The target is a nicotinamide-nucleotide amidohydrolase family protein.

Target sequence: MAGGSAGNRRADSTAGGEQPHRVHGADDAGQDAGRLARRTGGKTVDVQQVAEILLERDQRVSVAEACTNGLLGYTLGTIPGASRFFPGGVIAYTGGLKESILSVPDELYETAGSVSREMAIAMARGALELTGTDYALSTTGVTGPAAGRSGLPIGTFWIGLAVKGGEDVAIEIRVGGDRDATKHGAVQAAIDLLGNHLTA

Starting nanobody, numbered sequentially: EVQLVESGGGLVQAGGSLRLSCVASGIISERLYTAWYRQPPGNERDWVATIGYDLIFYADSVKGRFTVSRDNAKNTLYLQMNSLEPEDTATYYCWDKSEKIWGQGTLVTVSS

Modelled complex:
Amino acid sequence: MAGGSAGNRRADSTAGGEQPHRVHGADDAGQDAGRLARRTGGKTVDVQQVAEILLERDQRVSVAEACTNGLLGYTLGTIPGASRFFPGGVIAYTGGLKESILSVPDELYETAGSVSREMAIAMARGALELTGTDYALSTTGVTGPAAGRSGLPIGTFWIGLAVKGGEDVAIEIRVGGDRDATKHGAVQAAIDLLGNHLTA
Amino acid sequence: EVQLVESGGGLVQAGGSLRLSCVASGIISERLYTAWYRQPPGNERDWVATIGYDLIFYADSVKGRFTVSRDNAKNTLYLQMNSLEPEDTATYYCWDKSEKIWGQGTLVTVSS
């Protein structure tokens, strides 16, 4: 009976918690001056640049997407010759698919929730292990129009990066705009995260 | 075939400590997630803690008191239990998500 009573919900996730990441909503005002704060720590990177670096190093990246619904994979796949560095990924929109396909433990969903640092890391690691790639990116967040069950502001995303043989990382971002703009912003943040890792 | 064997259980006074071990007969270090569960007498099995590649997380009832760790060279998962309370009395099981297998359990009794 695996995980039967693991349903004790705990809201003490480490999202935004122990160290002072200034991941508050200042940049969720993407309409105004606040939109810049969360992105000044890293540069915007063109997906073509990421592809070129991966091809030069003979490395591959996979994806695990929730509410970006395949847009990250589409973006990577637009590059001619993408199959050489991007074998694919998973759209795990529901918690069940996160568990069954990406091996995310159910208790993580019940404790940290689907939009969290821990979930982004678990999704990315699951994709990396499933596909055997050198890197994996994940996106999980709140796109609206309703804030959803998390209570987090619309446009809140956690972006994960799993690194084969290295440390996994995740960042929290706030993306403004409508539902479509929010998804594109999350995808760009994922590309930036990988690109900045590759050029560091 | 992977088998899991727990050990280290016993009788301990409230406030005391124990360290449980879970030894795998196969390679456990390549598993995504391994967990500790416990079953109090007459009750259902409750999740305690999970360790993965870069994630460690705990049930609220044990957070701050229990620590899970893994020694890949020994194929061993540990649960360090500090500040034990009578409510921690249970049979403790380890569980491997990749193989979907349970150990046989080790009994911990915390006396007041």

All structures and binding effects are model predictions, and experiments might disagree with them.

## Variant 1

The changes are L32R, A35I and Y53I. Binder L32 and Y53 rest against target R125, Y53 also contacts D168 and hydrogen-bonds to the G166 backbone, and A35 grazes E107. Against the baseline, initially the starting design, the variant is predicted to bind far worse. No reliable pose emerges. Placing arginine beside target R125 may contribute.

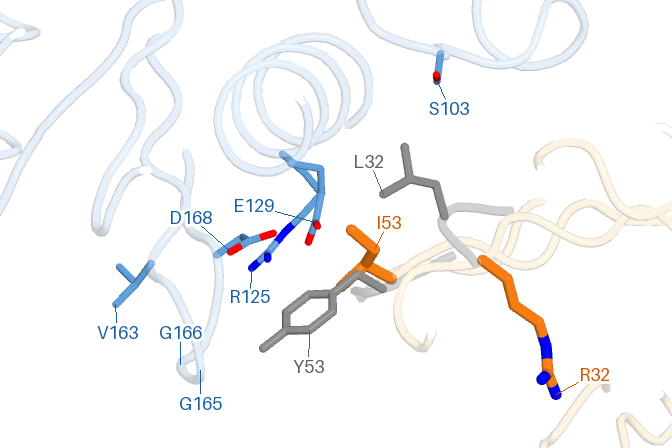
Y53I and L32R overlaid on the earlier pose near target R125, G166 and D168, with old side chains gray, new ones orange and target residues blue. Each close-up shows one of several predicted models, with close polar atoms joined by dashes; only those that persist from model to model count as bonds in the text.

## Variant 2

This variant combines D54E, L55H and K97R. Binder D54 hydrogen-bonds to the target's D168 backbone, L55 packs against E118, I121 and A122, and K97 touches S103 and forms a salt bridge with target E99. Modelled binding falls sharply, and the pose is uncertain. Two changes preserve charge, making polar histidine at a hydrophobic contact a plausible suspect.

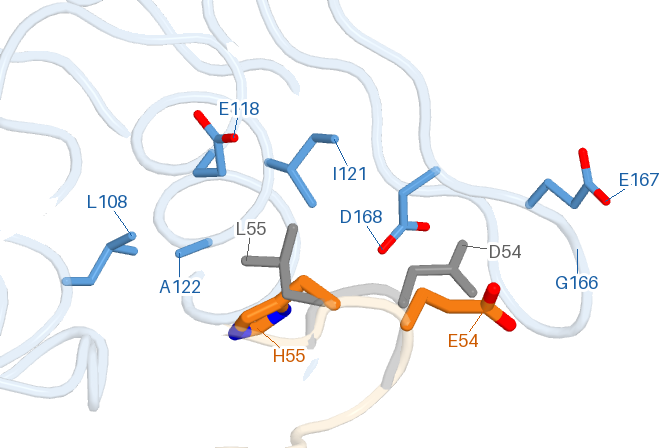
L55H and D54E overlaid on the earlier pose near target I121, A122 and D168.

## Variant 3

L32N, L55Y and A59E replace the leucines facing target R125 and the I121 helix, plus an alanine without lasting contact. The predicted effect on binding is strongly unfavorable. The binder cannot be placed reliably, perhaps because tyrosine is too bulky for the leucine's site.

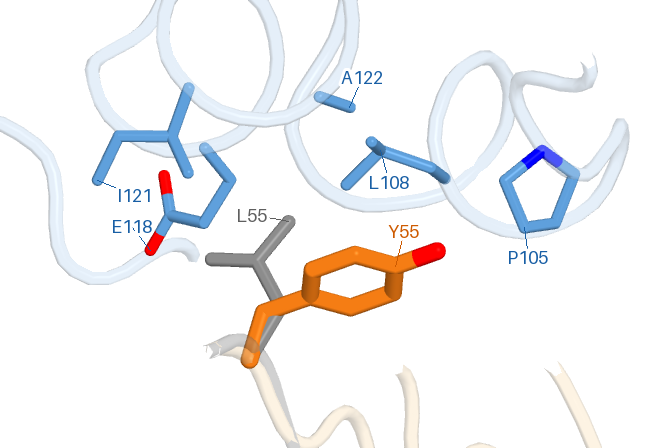
L55Y overlaid on the earlier pose near target E118, I121 and A122.

## Variant 4

L32F, Y33I and L55N alter the same leucines and the tyrosine lying on target P105. The variant is expected to bind much worse than the baseline. Its placement is unresolved, and asparagine probably offers target I121 and A122 too little nonpolar surface.

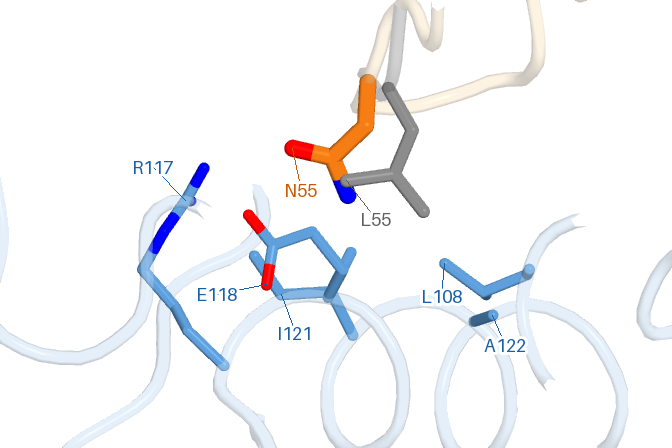
L55N overlaid on the earlier pose near target E118, I121 and A122.

## Variant 5

L32D and L55R put charges at the contacts with target R125 and the I121 helix, while A59N alters a noncontacting residue. Computed binding drops steeply, with no dependable pose. Any attraction to target R125 or E118 apparently fails to repay the loss of both leucines.

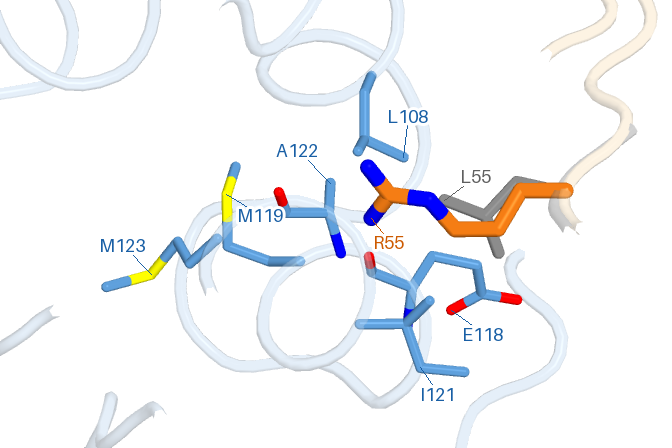
L55R overlaid on the earlier pose near target E118, I121 and A122.

## Variant 6

L32R, Y33A and D54R replace residues touching target R125, P105 and D168, respectively. The modelled effect is highly unfavorable, and no convincing complex forms. Removing the ring from target P105 could outweigh any relief of repulsion at D168, though the changes cannot be separated.

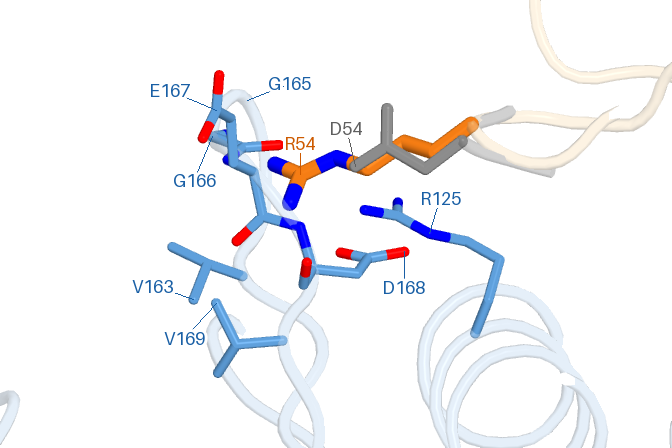
D54R overlaid on the earlier pose near target E167 and D168.

## Variant 7

The changes are Y33W, F57I and E99T. Binder Y33 touches target P105, F57 covers P105, E107 and L108, and the binder's own E99 has no stable contact. The variant is predicted to bind better and becomes the baseline.

In a shifted pose, W33 spans target S103, P105 and A122 and hydrogen-bonds to the S103 backbone, while I57 retains only L108. Binder T50 gains packing against target E107, Y53 loses G166 and D168, and D54 loses its hydrogen bond. The larger indole plausibly drives the gain, but it is not tested alone.

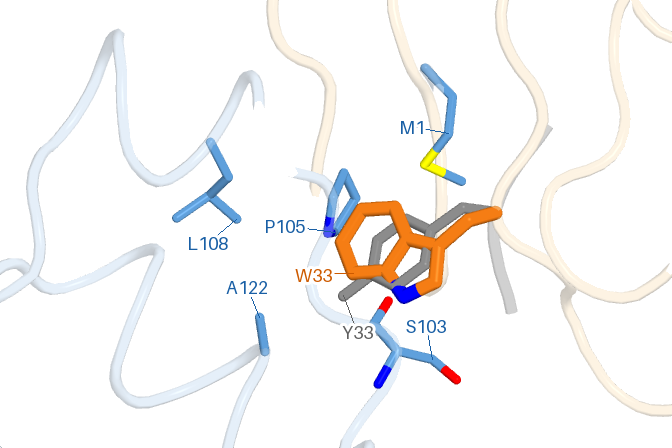
Y33W near target S103, P105 and A122.

## Variant 8

L55P alone replaces the leucine against target E118, I121 and A122. Predicted binding declines sharply, leaving no trustworthy pose. Proline probably sacrifices leucine's reach and may also distort CDR2.

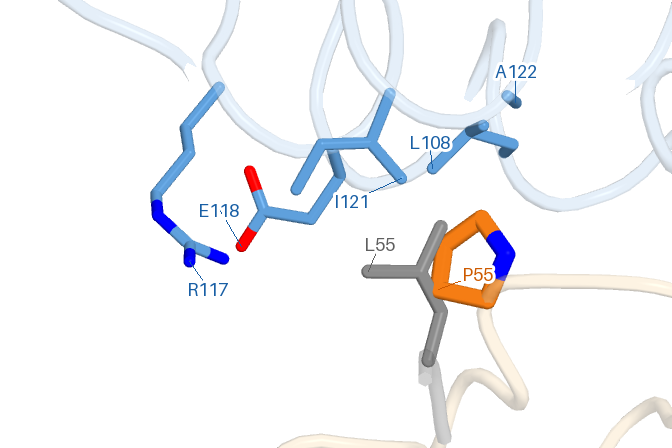
L55P near target E118, I121 and A122.

## Variant 9

A35D replaces a CDR1 alanine that has no persistent contact in the baseline. Its computed effect on binding is unfavorable. D35 lies near target E107, and the pose shifts. Binder W47 and T50 lose their hydrogen bonds to E107, while Y37 gains one. Repulsion between the carboxylates is the likely cost.

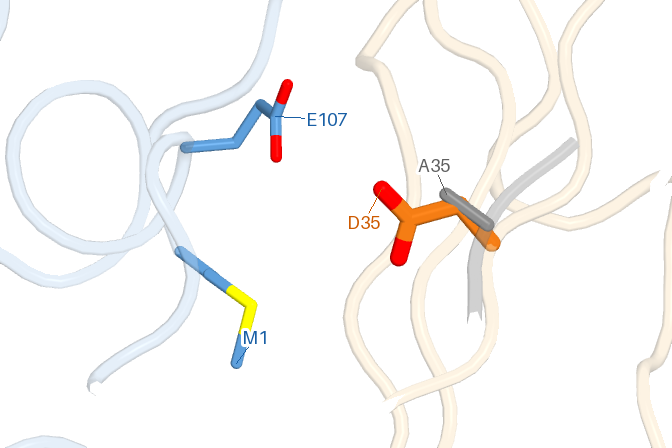
A35D near target E107.

## Variant 10

This variant carries W33V, T50G and Y53W. Binder W33 covers target S103, P105 and A122, T50 touches P105 and hydrogen-bonds to E107, and Y53 meets R125 and E129. Predicted binding is far worse than the baseline's, with no settled pose. Shrinking two residues over target P105 likely hollows out the interface.

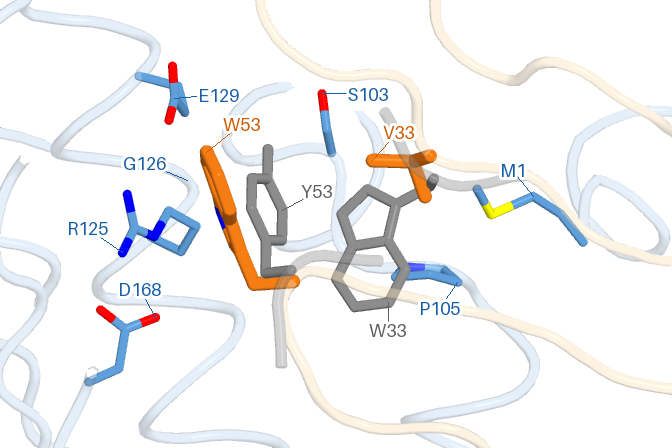
W33V and Y53W overlaid on the earlier pose near target S103, P105 and R125.

## Variant 11

The changes are E30F, I57S and K97S. Binder E30 makes no regular contact, I57 packs against target L108, and K97 engages target E99 and S103. Modelled binding moves steeply downward, and the pose becomes unreliable. Both serines may be too short and polar to supply useful packing.

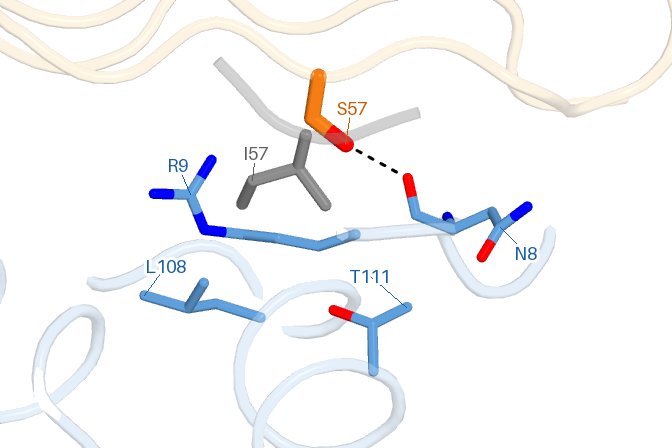
I57S near target L108 and T111.

## Variant 12

T34W, D54H and L55R replace a noncontacting threonine, the aspartate near target D168 and the leucine on the I121 helix. The expected effect is strongly unfavorable, with no credible pose. Losing L55 again offers an explanation, although tryptophan at binder position 34 could also disturb the fold.

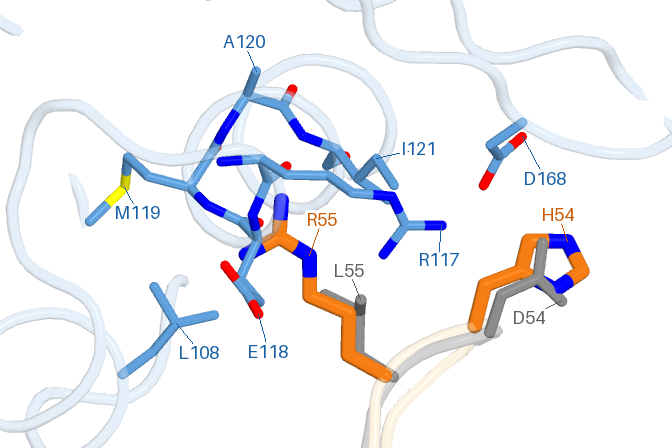
L55R and D54H overlaid on the earlier pose near target E118, I121 and D168.

## Variant 13

E30L and R31T alter CDR1 residues without sustained contacts, and K97Y replaces the lysine that pairs with target E99 and touches S103. The variant is predicted to bind better, and all three changes enter the baseline.

Y97 packs against target P105 and hydrogen-bonds to E107. As the pose shifts, binder Y37 replaces W47 and T50 in hydrogen bonding to E107, and W33 loses its S103 packing. L30 and T31 remain out of contact. Tyrosine's ring and hydroxyl may be worth more than the salt bridge, though the changes share the credit.

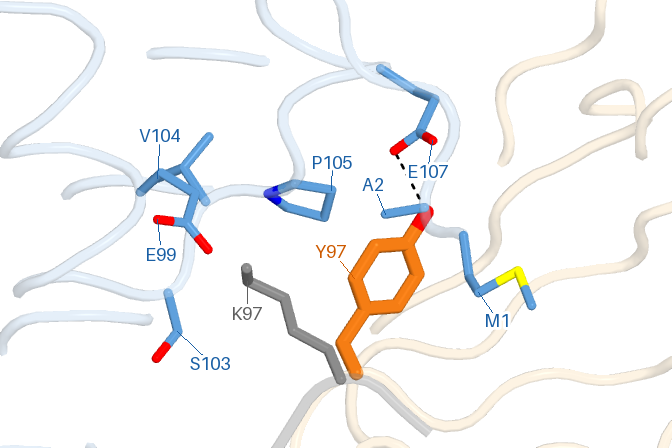
K97Y near target E99, P105 and E107.

## Variant 14

Here W33F accompanies D54G and S98K. Binder W33 hydrogen-bonds to the target's S103 backbone and covers P105, L108 and A122, D54 skims E167 and D168, and S98 has no stable contact. Computed binding falls far below the baseline.

In the shifted pose, F33 keeps only target P105 and A122, G54 has no lasting contact, and K98 brushes E129. Binder K100 gains a salt bridge to target E99. Phenylalanine is smaller and lacks the indole NH, which probably explains part of the loss.

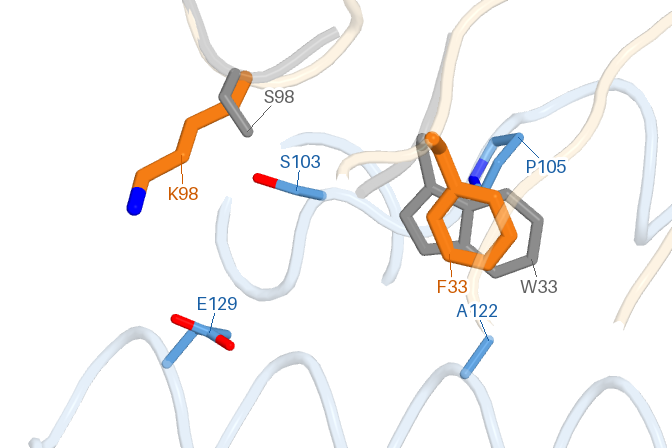
W33F and S98K near target S103, P105 and E129, with the old binder overlaid on the new pose.

## Variant 15

I57R replaces the isoleucine against target E107 and L108. The predicted effect is severely unfavorable, and the pose is indeterminate. Despite the nearby glutamate, this site seems to need a hydrophobic partner for L108.

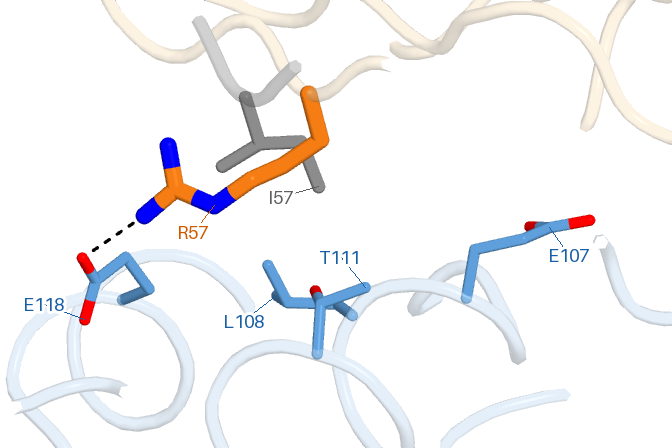
I57R near target E107 and L108.

## Variant 16

T50K replaces the CDR2 threonine resting on target P105. The variant is modelled to bind much worse than the baseline, without a reliable pose. A long, charged side chain probably does not fit here, even with target E107 close by.

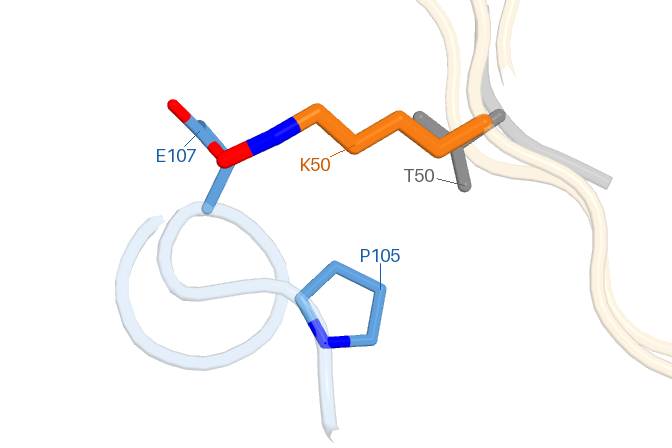
T50K near target P105 and E107.

## Variant 17

T34L changes a CDR1 residue with no consistent target contact. Predicted binding rises, and the change is kept. L34 likewise stays off the target, but binder W33 regains S103 packing and D54 recovers its hydrogen bond to the D168 backbone. The effect appears indirect, perhaps through better support of the loops.

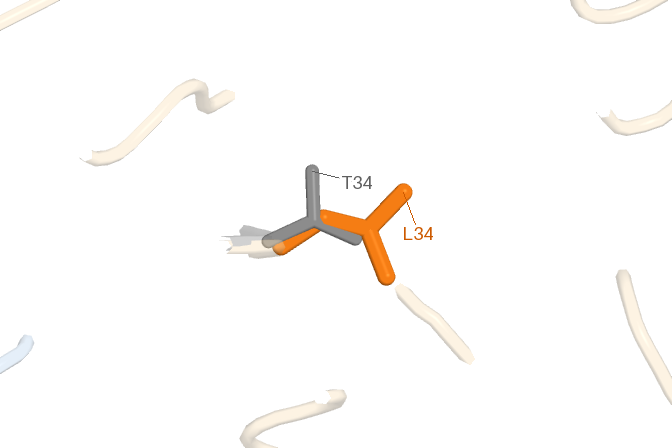
T34L, with no target residue close enough to be drawn.

## Final design

Variant 17 is the overall best, carrying E30L, R31T, Y33W, T34L, F57I, K97Y and E99T. It has a confidently modelled interface and is predicted to bind far better than the start.

Final sequence: EVQLVESGGGLVQAGGSLRLSCVASGIISLTLWLAWYRQPPGNERDWVATIGYDLIIYADSVKGRFTVSRDNAKNTLYLQMNSLEPEDTATYYCWDYSTKIWGQGTLVTVSS

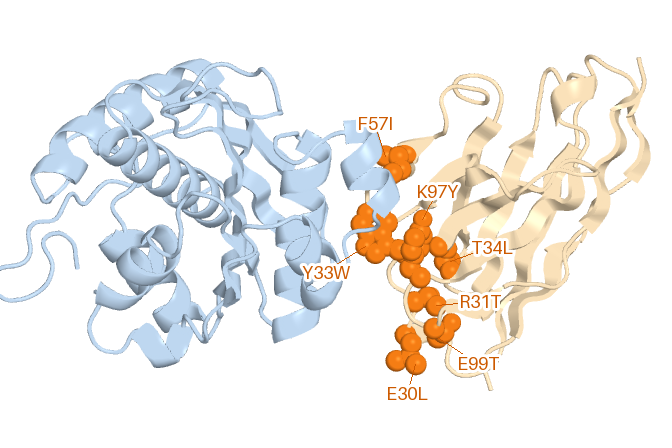
The final complex, with the target pale blue, the binder pale orange and side chains differing from the start as orange spheres.

The predictions favor aromatic residues that both pack and donate hydrogen bonds around target P105: binder W33 reaching the S103 backbone, and Y97 reaching E107. Framework Y37 and W47 also engage target E107. Compact hydrophobic side chains suit the neighboring helices, with binder L55 against target I121 and A122, and I57 against L108. Binder position 50 appears to need a small residue such as threonine, and leucine at 34 seems to help indirectly. Binder L32 and Y53 cover target R125, and D54 meets the D168 backbone, although none is tested alone.

The predictions disfavor replacing L55, shrinking W33, placing an acid at binder position 35, and introducing long positive side chains at 50 or 57. Although this target surface is acidic, it appears to reward close packing and neutral hydrogen-bond donors more than added positive charge.